# Designing a minibinder against a Tubby C-terminal-like domain-containing protein

The target is a Tubby C-terminal-like domain-containing protein from saccharomyceta.

Target sequence: MGLFTCSRKSRANASKPTGDWESQSLPDYKEVVGSDYASNQSSSPDGFLATSEFQVEAMGYNTNQALSGRKTLENISVYSVEFGAPIQEKYTSIRLKSSSNSCALVRSSDPRQNALISTIYRWGPGRHPRMRILPLDSSVSVEQAIDDDNLCGELLDVQSRSMVSRAQVFDTSLGKYEWRYGSREERKACNADSLLILERMDRVVLQDGTRTKSGARVAQLIRNDQFRTPGSVRYSGGNGGRLVMDLRMWKNEKHADTDSVEAFFVASCILMLKREADRFIDNNIVAVT

Starting binder sequence: EEEFDAREIMREIFEVEQALDDIENDDDDDDDDEDYERREQKKRLYQRLIELYEKLLKHTSDPETRQFLKYRIEALEKAIKS

This is the structural model for those sequences.
């Protein structure tokens, strides 16, 4: 019953999450994908192998929130997962204003909340979100990191693959990436009601001389009844799930370089969730200025 | 088409978007002139999505949400005509 322990700050976790719709315990959530599927994952079309696992806790928007009239300023907690269960909050996405989706990813353990990566939302036609990637040792505050006039760090505009596509393209110094939605077959393979897939689009030569293929899957967000954020509904835009990474491409890199890639995968996943929420703002309530 | 039900509209949007993603992810077809049937299926899904967004637009007064919905509808209309 550790229901009210380290997740006390997570309001969604207090009483509901430990009830996990179905599970009376957290016996094997992690390993259903990782260990049980590890040998089966070797037979997956992409050769994807889970090396890291996180739980992204995001409620999304739904009809009930609109009917209640609630607009709440919510952070998104990202927990490391061990043995199928979330064990420790590692990242927090901080949102400073209820009127803006702009946010910055920080280490949850950092009392100074130095920003790692921010996303700057700009309203208006054709205004793409902008991401800011900061050095891991930077001292940039969340407020500074989401300020569109601030030029620090690496800035990139996040482009859609096409005018109507939900796929998003990221051209960064860490590589070229694309988040896309998984096909029906891919969803079945992951036991997912909804699947987001991160692919690395550029090819690299690894330290052992081998060359990667374009489109290698490096992360995925699995959303299903088991991993959905407790209290959220299946059709909410922007709800969370289990974020699984394959970091083998970086296994011989410096630890700091792997940490930067991990943070980017988390931040860009959260960007995908917020892009979904833009379309699913419940509109039964007349907006009050 | 009589009573607005936001939950049902959101469910339908989710299903239509997923169907479009499935077509887009099929490796041989989603933009190929040779697959007339798939192009027509995409157009029907785009049209349905426009109808759902128009229902949302009728029931929201938030200026930013209205602007976003209008741009999505316009983009879908252009995609149908191409």
């Amino acid at each position: 019953m550790g229901l009210f322990t380290c997740s006390r700050k997570s309001r969604a976790n207090a009483s509901k999450p430990t009830g996990d719709w179905e599970s009376q315990s957290l016996p094997d959530y992690k390993e259903v994908v990782g260990s049980d599927y590890a040998s089966n994952q070797s037979s997956s079309p992409d050769g994807f192998l889970a090396t890291s696992e996180f739980q992204v806790e995001a409620m999304g928007y739904n009809t009930n929130q609109a009917l209640s009239g609630r607009k709440t300023l919510e952070n998104i907690s990202v927990y490391s997962v061990e043995f199928g269960a979330p064990i420790q909050e590692k990242y927090t996405s901080i949102r400073l204003k209820s009127s803006s989706n702009s946010c910055a990813l920080v280490r949850s353990s950092d009392p100074r909340q130095n920003a790692l990566i921010s996303t700057i939302y700009r309203w208006g036609p054709g205004r793409h979100p902008r991401m800011r990637i900061l050095p891991l040792d930077s001292s940039v505050s969340v407020e500074q990191a989401i300020d569109d006039d601030n030029l620090c760090g690496e800035l990139l505009d996040v482009q859609s693959r096409s005018m109507v596509s939900r796929a998003q393209v990221f051209d960064t110094s860490l590589g070229k990436y694309e988040w896309r939605y998984g096909s029906r077959e891919e969803r079945k393979a992951c036991n997912a009601d909804s699947l987001l897939i991160l692919e690395r689009m550029d090819r690299v030569v690894l330290q052992d001389g081998t060359r990667t293929k374009s489109g290698a899957r490096v992360a995925q967000l699995i959303r299903n009844d088991q991993f959905r954020t407790p209290g959220s509904v299946r059709y909410s835009g922007g709800n969370g799930g289990r974020l699984v990474m394959d970091l083998r491409m970086w296994k011989n890199e410096k630890h700091a370089d792997t940490d930067s890639v991990e943070a980017f995968f988390v931040a860009s996943c959260i960007l995908m969730l917020k892009r979904e929420a833009d379309r699913f703002i419940d509109n039964n309530i007349v907006a009050v200025t | 088409e009589e009573e607005f039900d936001a939950r049902e509209i959101m469910r339908e949007i989710f299903e239509v978007e997923q169907a479009l993603d499935d077509i887009e992810n099929d490796d041989d077809d989603d933009d190929d002139d040779e697959d007339y049937e798939r192009r027509e299926q995409k157009k029907r899904l785009y049209q349905r999505l426009i109808e759902l967004y128009e229902k949302l637009l009728k029931h929201t007064s938030d200026p930013e949400t209205r602007q976003f919905l209008k741009y999505r509808i316009e983009a879908l209309e252009k995609a149908i005509k191409s």

Every structure and binding outcome here is a computed prediction, not a measurement.

Mutant 1. Computationally, the binder carrying glutamine and methionine in place of Met10 and Gln18 (helix 1), with serine and aspartate in place of Glu24 and Asn25 (the following loop), binds comparably to the starting design. Hydrogen bonds to target Asp193, Ser165 and Tyr181 disappear. Perhaps compensating, Gln10 hydrogen-bonds to target Asn283, and Asp25 takes over Glu24's salt bridge to target Arg161. The starting design remains the current lead.

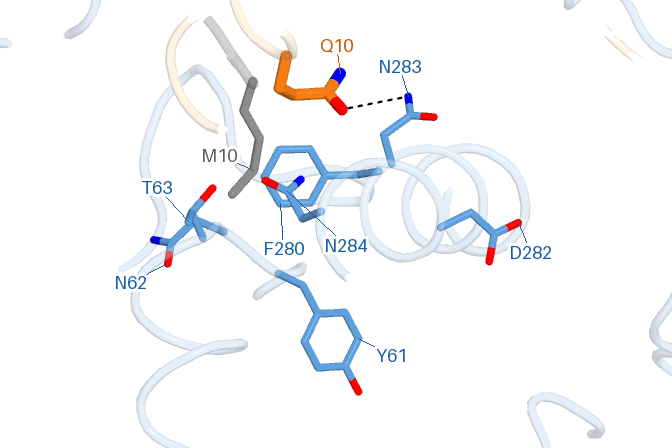
Glutamine in place of Met10 near target Thr63, Phe280 and Asn283, with the old side chain gray, the new orange and target residues blue. Throughout, dashed lines are the polar contacts of just the one model drawn; the text counts only contacts that most of the models share.

Mutant 2. The binder receives glutamate in place of Asp22 (helix 1), with phenylalanine and asparagine in place of Leu76 and Lys78 (helix 3). The predicted outcome for binding is a decline. The original residues pair with target Arg184 and Arg187 and touch target Val164 and Met163. The mutant cannot be placed reliably, so its contacts offer no explanation.

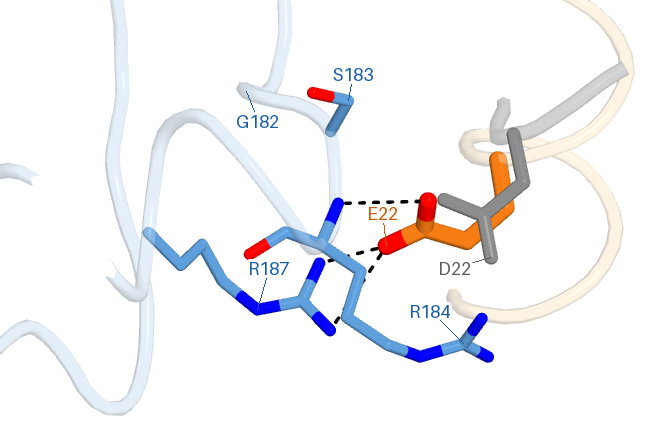
Glutamate in place of Asp22, with target Arg184 and Arg187.

Mutant 3. With methionine and tyrosine in place of Ala6 and Phe14 (helix 1), and arginine in place of Glu64 (helix 3), the modelled complex strengthens. In a shifted pose, Tyr14 still rests on target Tyr235, but also meets Arg234 and hydrogen-bonds to the Asp193 backbone. Met6 finds no lasting partner, and Arg64 touches target Trp123 as glutamate did. The added hydroxyl is a plausible but unproven contributor, and all three replacements carry forward.

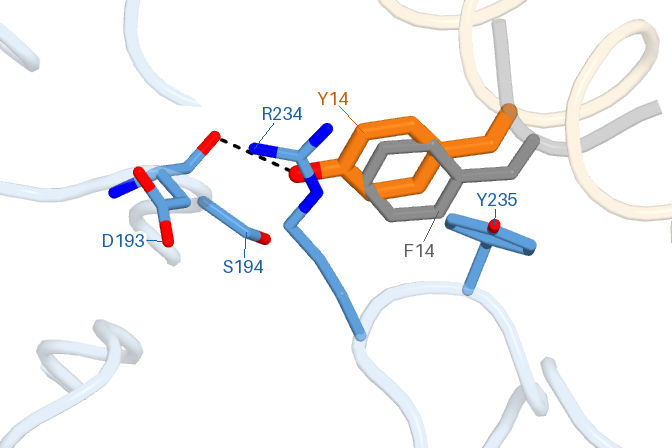
Tyrosine in place of Phe14, with target Asp193, Arg234 and Tyr235.

Mutant 4. Asparagine in place of Asp22 is expected to leave the binder holding the target far less tightly. The hydrogen bond to the target's Arg184 backbone survives, but the salt bridges to Arg184 and Arg187 vanish, and helix 1 loses other contacts as the pose moves. Asparagine is nearly aspartate's shape but neutral, which points to the lost charge as the cause.

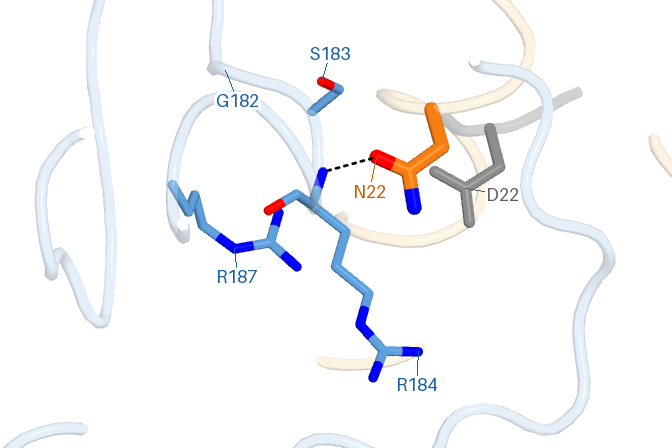
Asparagine in place of Asp22, with target Ser183, Arg184 and Arg187.

Mutant 5. The mutant with lysines in place of Met10 and Glu24, glutamine in place of Asp28 (loop) and alanine in place of Leu69 (helix 3) is predicted to engage far less strongly than the current lead. Met10 nestles against target Tyr61, Tyr235 and Phe280, whereas Lys10 only grazes the stretch from Phe280 to Asn283. Binder Tyr14 also loses its hydrogen bond. A charge may suit this aromatic patch poorly, though the other replacements could contribute.

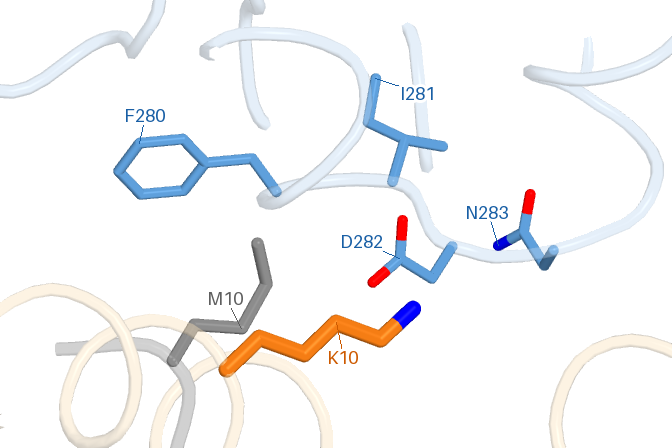
Lysine in place of Met10 near target Phe280 and Asn283, with the old binder overlaid on the new pose.

Mutant 6. Computationally, the binder carrying tyrosine, lysine and asparagine in place of Met10, Arg11 and Glu17 (helix 1), plus phenylalanine in place of Tyr71 (helix 3), binds better than the current lead. Tyr10 lies against target Phe280 and hydrogen-bonds to the Ile281 backbone, while the less polar Phe71 adds contact with target Met163. Lys11 stays on target Tyr235. The gains apparently outweigh losing Glu17's salt bridges to target Arg166 and Arg279, and all four replacements are kept.

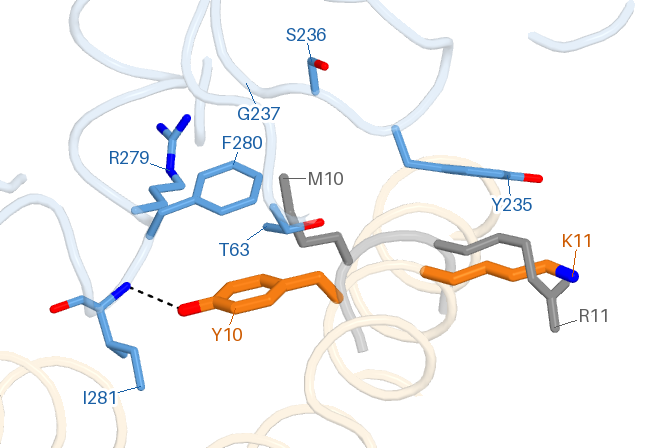
Tyrosine and lysine in place of Met10 and Arg11, with target Tyr235, Phe280 and Ile281.

Mutant 7. One replacement is made in helix 3: glutamate in place of Ala75. Predicted binding declines. Both side chains touch target Met163, but the binder moves and its Phe71 loses that same methionine. A larger, charged residue probably fits this hydrophobic spot badly.

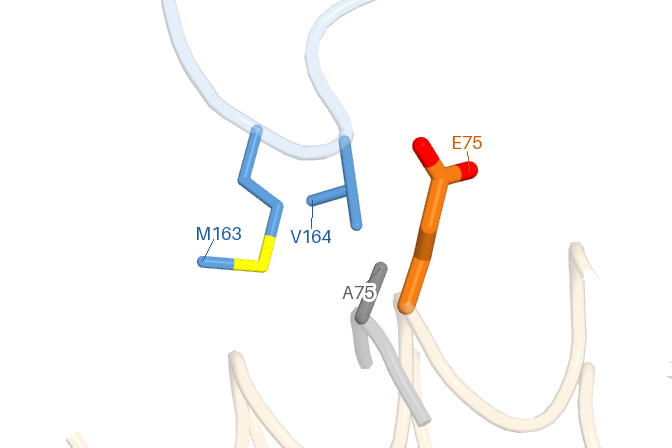
Glutamate in place of Ala75, with target Met163 and Val164.

Mutant 8. Owing to phenylalanine in place of Asp22, the modelled complex weakens greatly. No trustworthy pose emerges, but a bulky, uncharged ring cannot reproduce aspartate's salt bridges to target Arg184 and Arg187, which likely explains the loss.

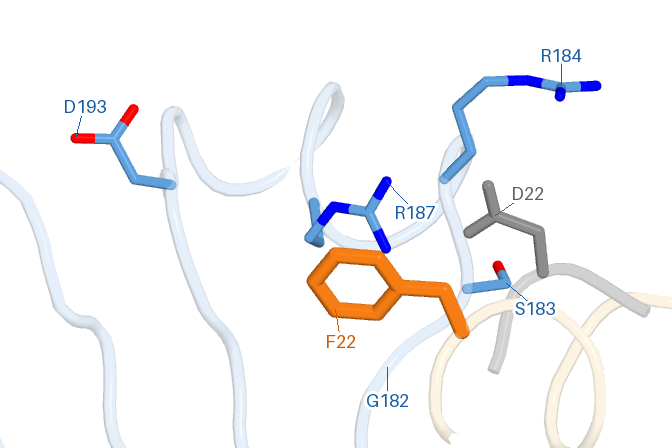
Phenylalanine in place of Asp22, with target Arg184 and Arg187.

Mutant 9. Phenylalanine, tyrosine and leucine in place of Tyr10, Lys11 and Gln18, with tyrosine in place of Asp27 (loop), are expected to leave the binder less tightly bound. Phe10 and Tyr11 still meet target Phe280 and Tyr235, Leu18 touches target Arg187, and Tyr27 has no stable partner. Positions 10 and 18, however, lose their hydrogen bonds to the target backbone at Ile281 and Asp193, a plausible cost of removing their polar groups.

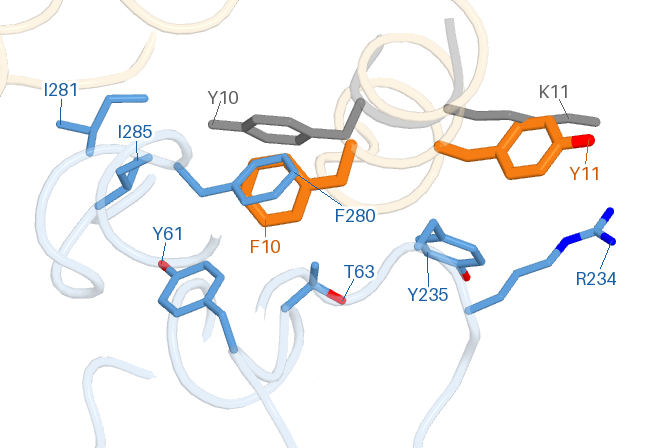
Phenylalanine and tyrosine in place of Tyr10 and Lys11, with target Thr63, Tyr235 and Phe280.

Mutant 10. The mutant with methionine, asparagine and tyrosine in place of Lys11, Gln18 and Asp22, and valine in place of Arg72 (helix 3), is predicted to engage far less strongly than the current lead. Its placement is too uncertain to read contacts. Losing Asp22's salt bridges may be enough, although Gln18 and Arg72 also supply hydrogen bonds in the current lead, to the target backbone at Asp193 and Asp278.

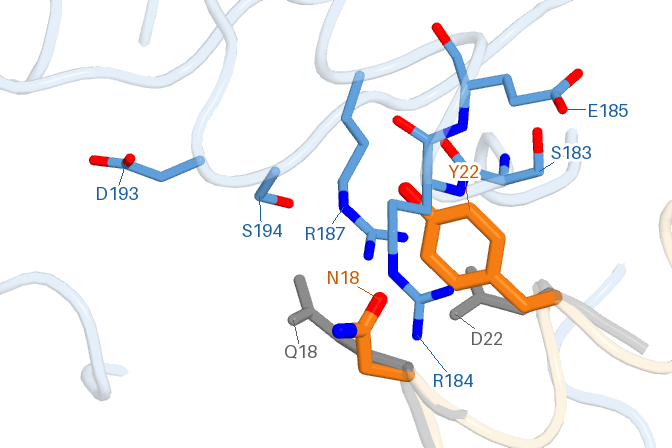
Tyrosine and asparagine in place of Asp22 and Gln18, overlaid on the earlier pose near target Arg184, Arg187 and Asp193.

Mutant 11. Computationally, the binder carrying tyrosine in place of loop residue Asn25 binds more favorably than the current lead. Asn25 hydrogen-bonds to target Arg180 and the Tyr181 backbone, whereas Tyr25 makes no persistent contact. The contacts do not explain this gain, but Tyr25 carries forward.

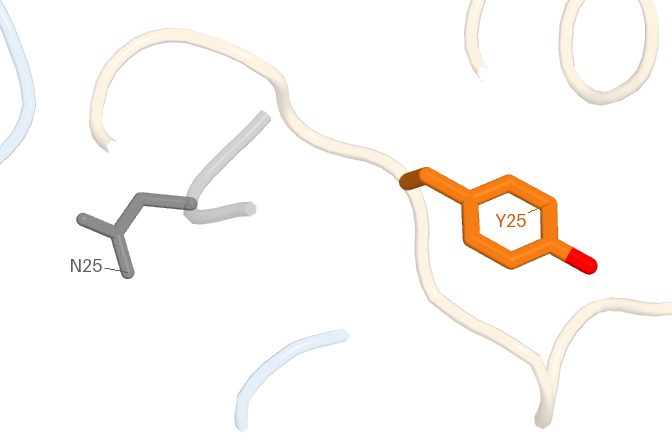
Tyrosine in place of Asn25, with the old binder overlaid on the new pose and no target residue close enough to draw.

Mutant 12. Helix 1 receives alanine in place of Arg7. Predicted binding is essentially unchanged. Arg7 leans on target Thr63 and Asn64 and hydrogen-bonds to the Thr63 backbone, while alanine merely brushes them. Those contacts seem dispensable, though the current lead keeps Arg7.

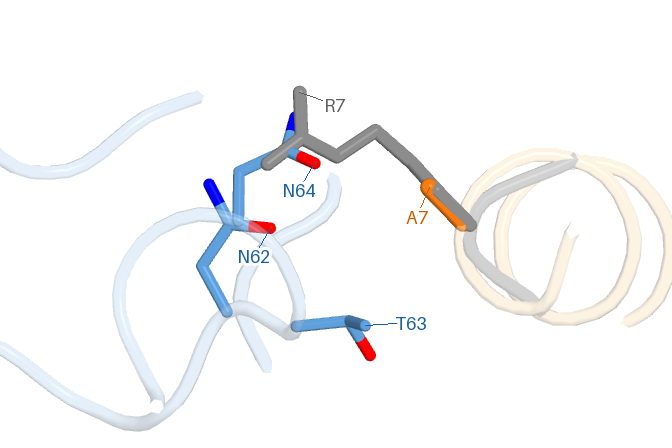
Alanine in place of Arg7, with target Thr63 and Asn64.

Mutant 13. With proline in place of Asp27, the modelled complex holds about as before. Neither residue steadily touches the target, and the loop apparently tolerates proline's restricted backbone. The replacement is not kept.

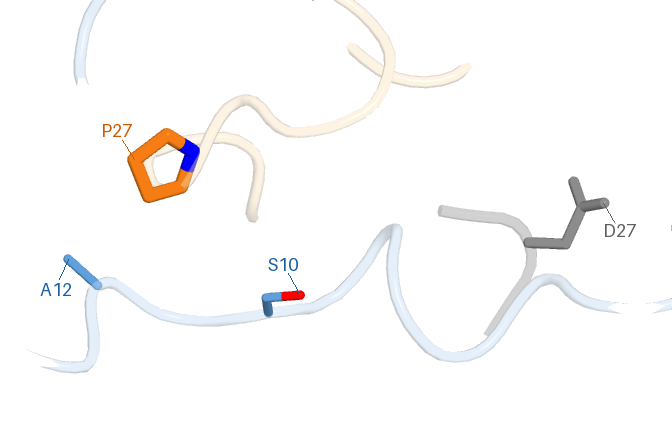
Proline in place of Asp27 near target Ser10 and Ala12, with the old binder overlaid on the new pose.

Mutant 14. Alanine and glycine in place of Tyr14 and Asp28, with asparagine and lysine in place of Thr65 and Phe68 (helix 3), are expected to loosen binding. Phe68 covers target Gly124, Pro125, Val288 and Thr289, whereas Lys68 only skims target Asp278. Ala14 and Asn65 still reach target Tyr235 and Ile281. Removing two aromatic rings probably costs packing, but their effects cannot be separated.

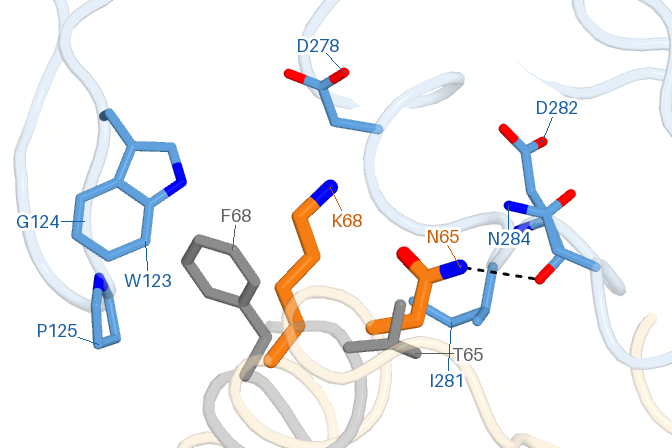
Lysine and asparagine in place of Phe68 and Thr65, with target Pro125, Asp278 and Ile281.

Mutant 15. The mutant with arginines in place of Asn17 and Phe68, glutamine in place of Asp22 and leucine in place of Phe71 is predicted to engage far less strongly than the current lead. Without a dependable pose, the reasons are conjecture: Asp22's charge is gone, Arg17 may repel target Arg166, and target Pro125 loses two aromatic partners.

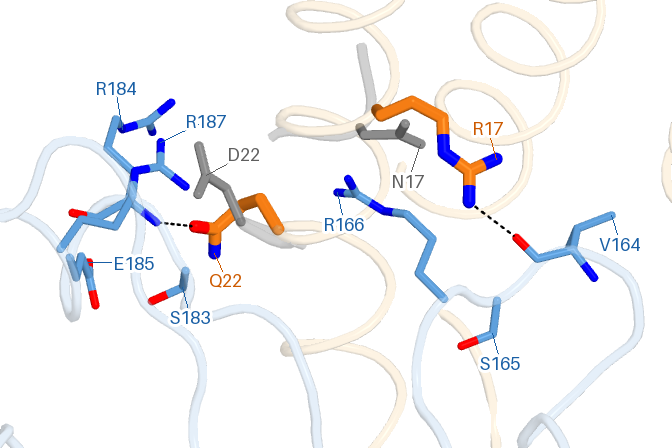
Glutamine and arginine in place of Asp22 and Asn17, with target Arg166, Arg184 and Arg187.

Mutant 16. Computationally, the binder carrying tryptophan and threonine in place of Tyr14 and Asp21 (helix 1), serine in place of Asp28 and tyrosine in place of Phe71 binds far worse than the current lead. Thr21 reduces a salt bridge with target Arg166 to a hydrogen bond, and Tyr71 loses target Met163. The bulkier Trp14 gains target Arg234, but the pose shifts and binder Met6 and Tyr10 lose contacts. Any of these could contribute.

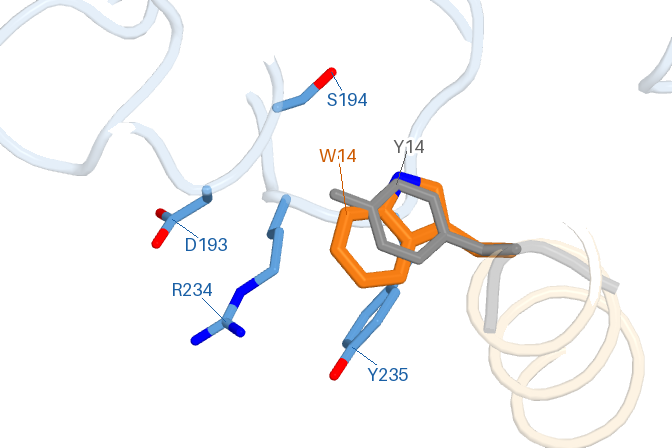
Tryptophan in place of Tyr14, with target Arg234 and Tyr235.

Mutant 17. One replacement is made in helix 2: glutamine in place of Glu40. The predicted outcome is little change in binding. Neither side chain has a regular target partner, so this charge probably matters little, and the current lead stands.

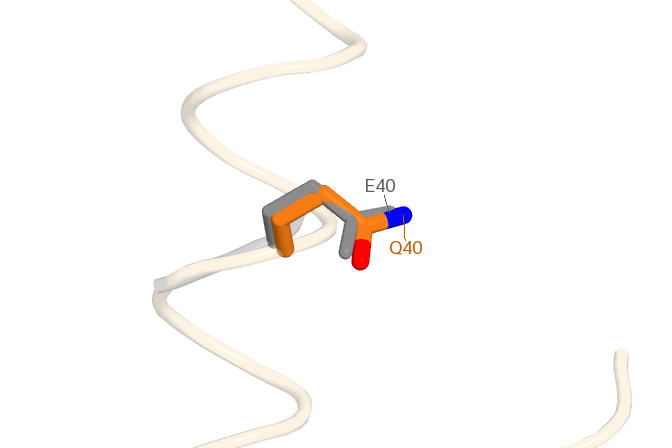
Glutamine in place of Glu40, with no target residue close enough to draw.

The best design is mutant 11, which also inherits the replacements of mutants 3 and 6. Its interface is confidently modelled, and it is predicted to bind far better than the starting design.

Final binder sequence: EEEFDMREIYKEIYEVNQALDDIEYDDDDDDDDEDYERREQKKRLYQRLIELYEKLLKHTSDPRTRQFLKFRIEALEKAIKS

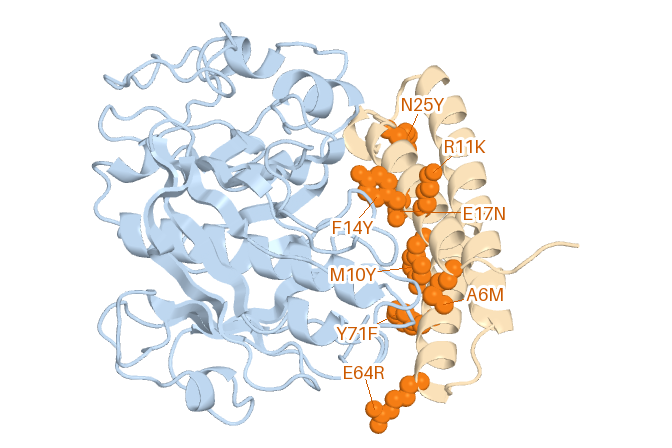
The whole final complex, with the target pale blue, the binder pale orange and side chains that differ from the start as orange spheres.

The predictions most clearly favor aspartate at binder position 22, facing target Arg184 and Arg187. Every mutant that replaces it fares worse, including two that change nothing else. Even glutamate, tried only alongside other replacements, gives no sign of substituting. Binder Asp21 pairs with target Arg166 and also looks worth keeping.

Evidence from combined replacements favors tyrosines at binder positions 10 and 14, against target Phe280 and Tyr235, with Tyr10 and Gln18 hydrogen-bonding to the target backbone. On helix 3, it favors phenylalanines at 68 and 71 around target Pro125. Nonpolar binder residues Ala75, Leu76 and Ala79 complete that face against target Met163 and Val164.

The predictions argue against neutralizing the binder's Asp22 or putting glutamate at 75 and, less certainly, against positive charges at 10 or 68. Binder positions 7, 27 and 40 tolerate the single replacements tried, while tyrosine at 25 is favored for reasons the contacts do not reveal.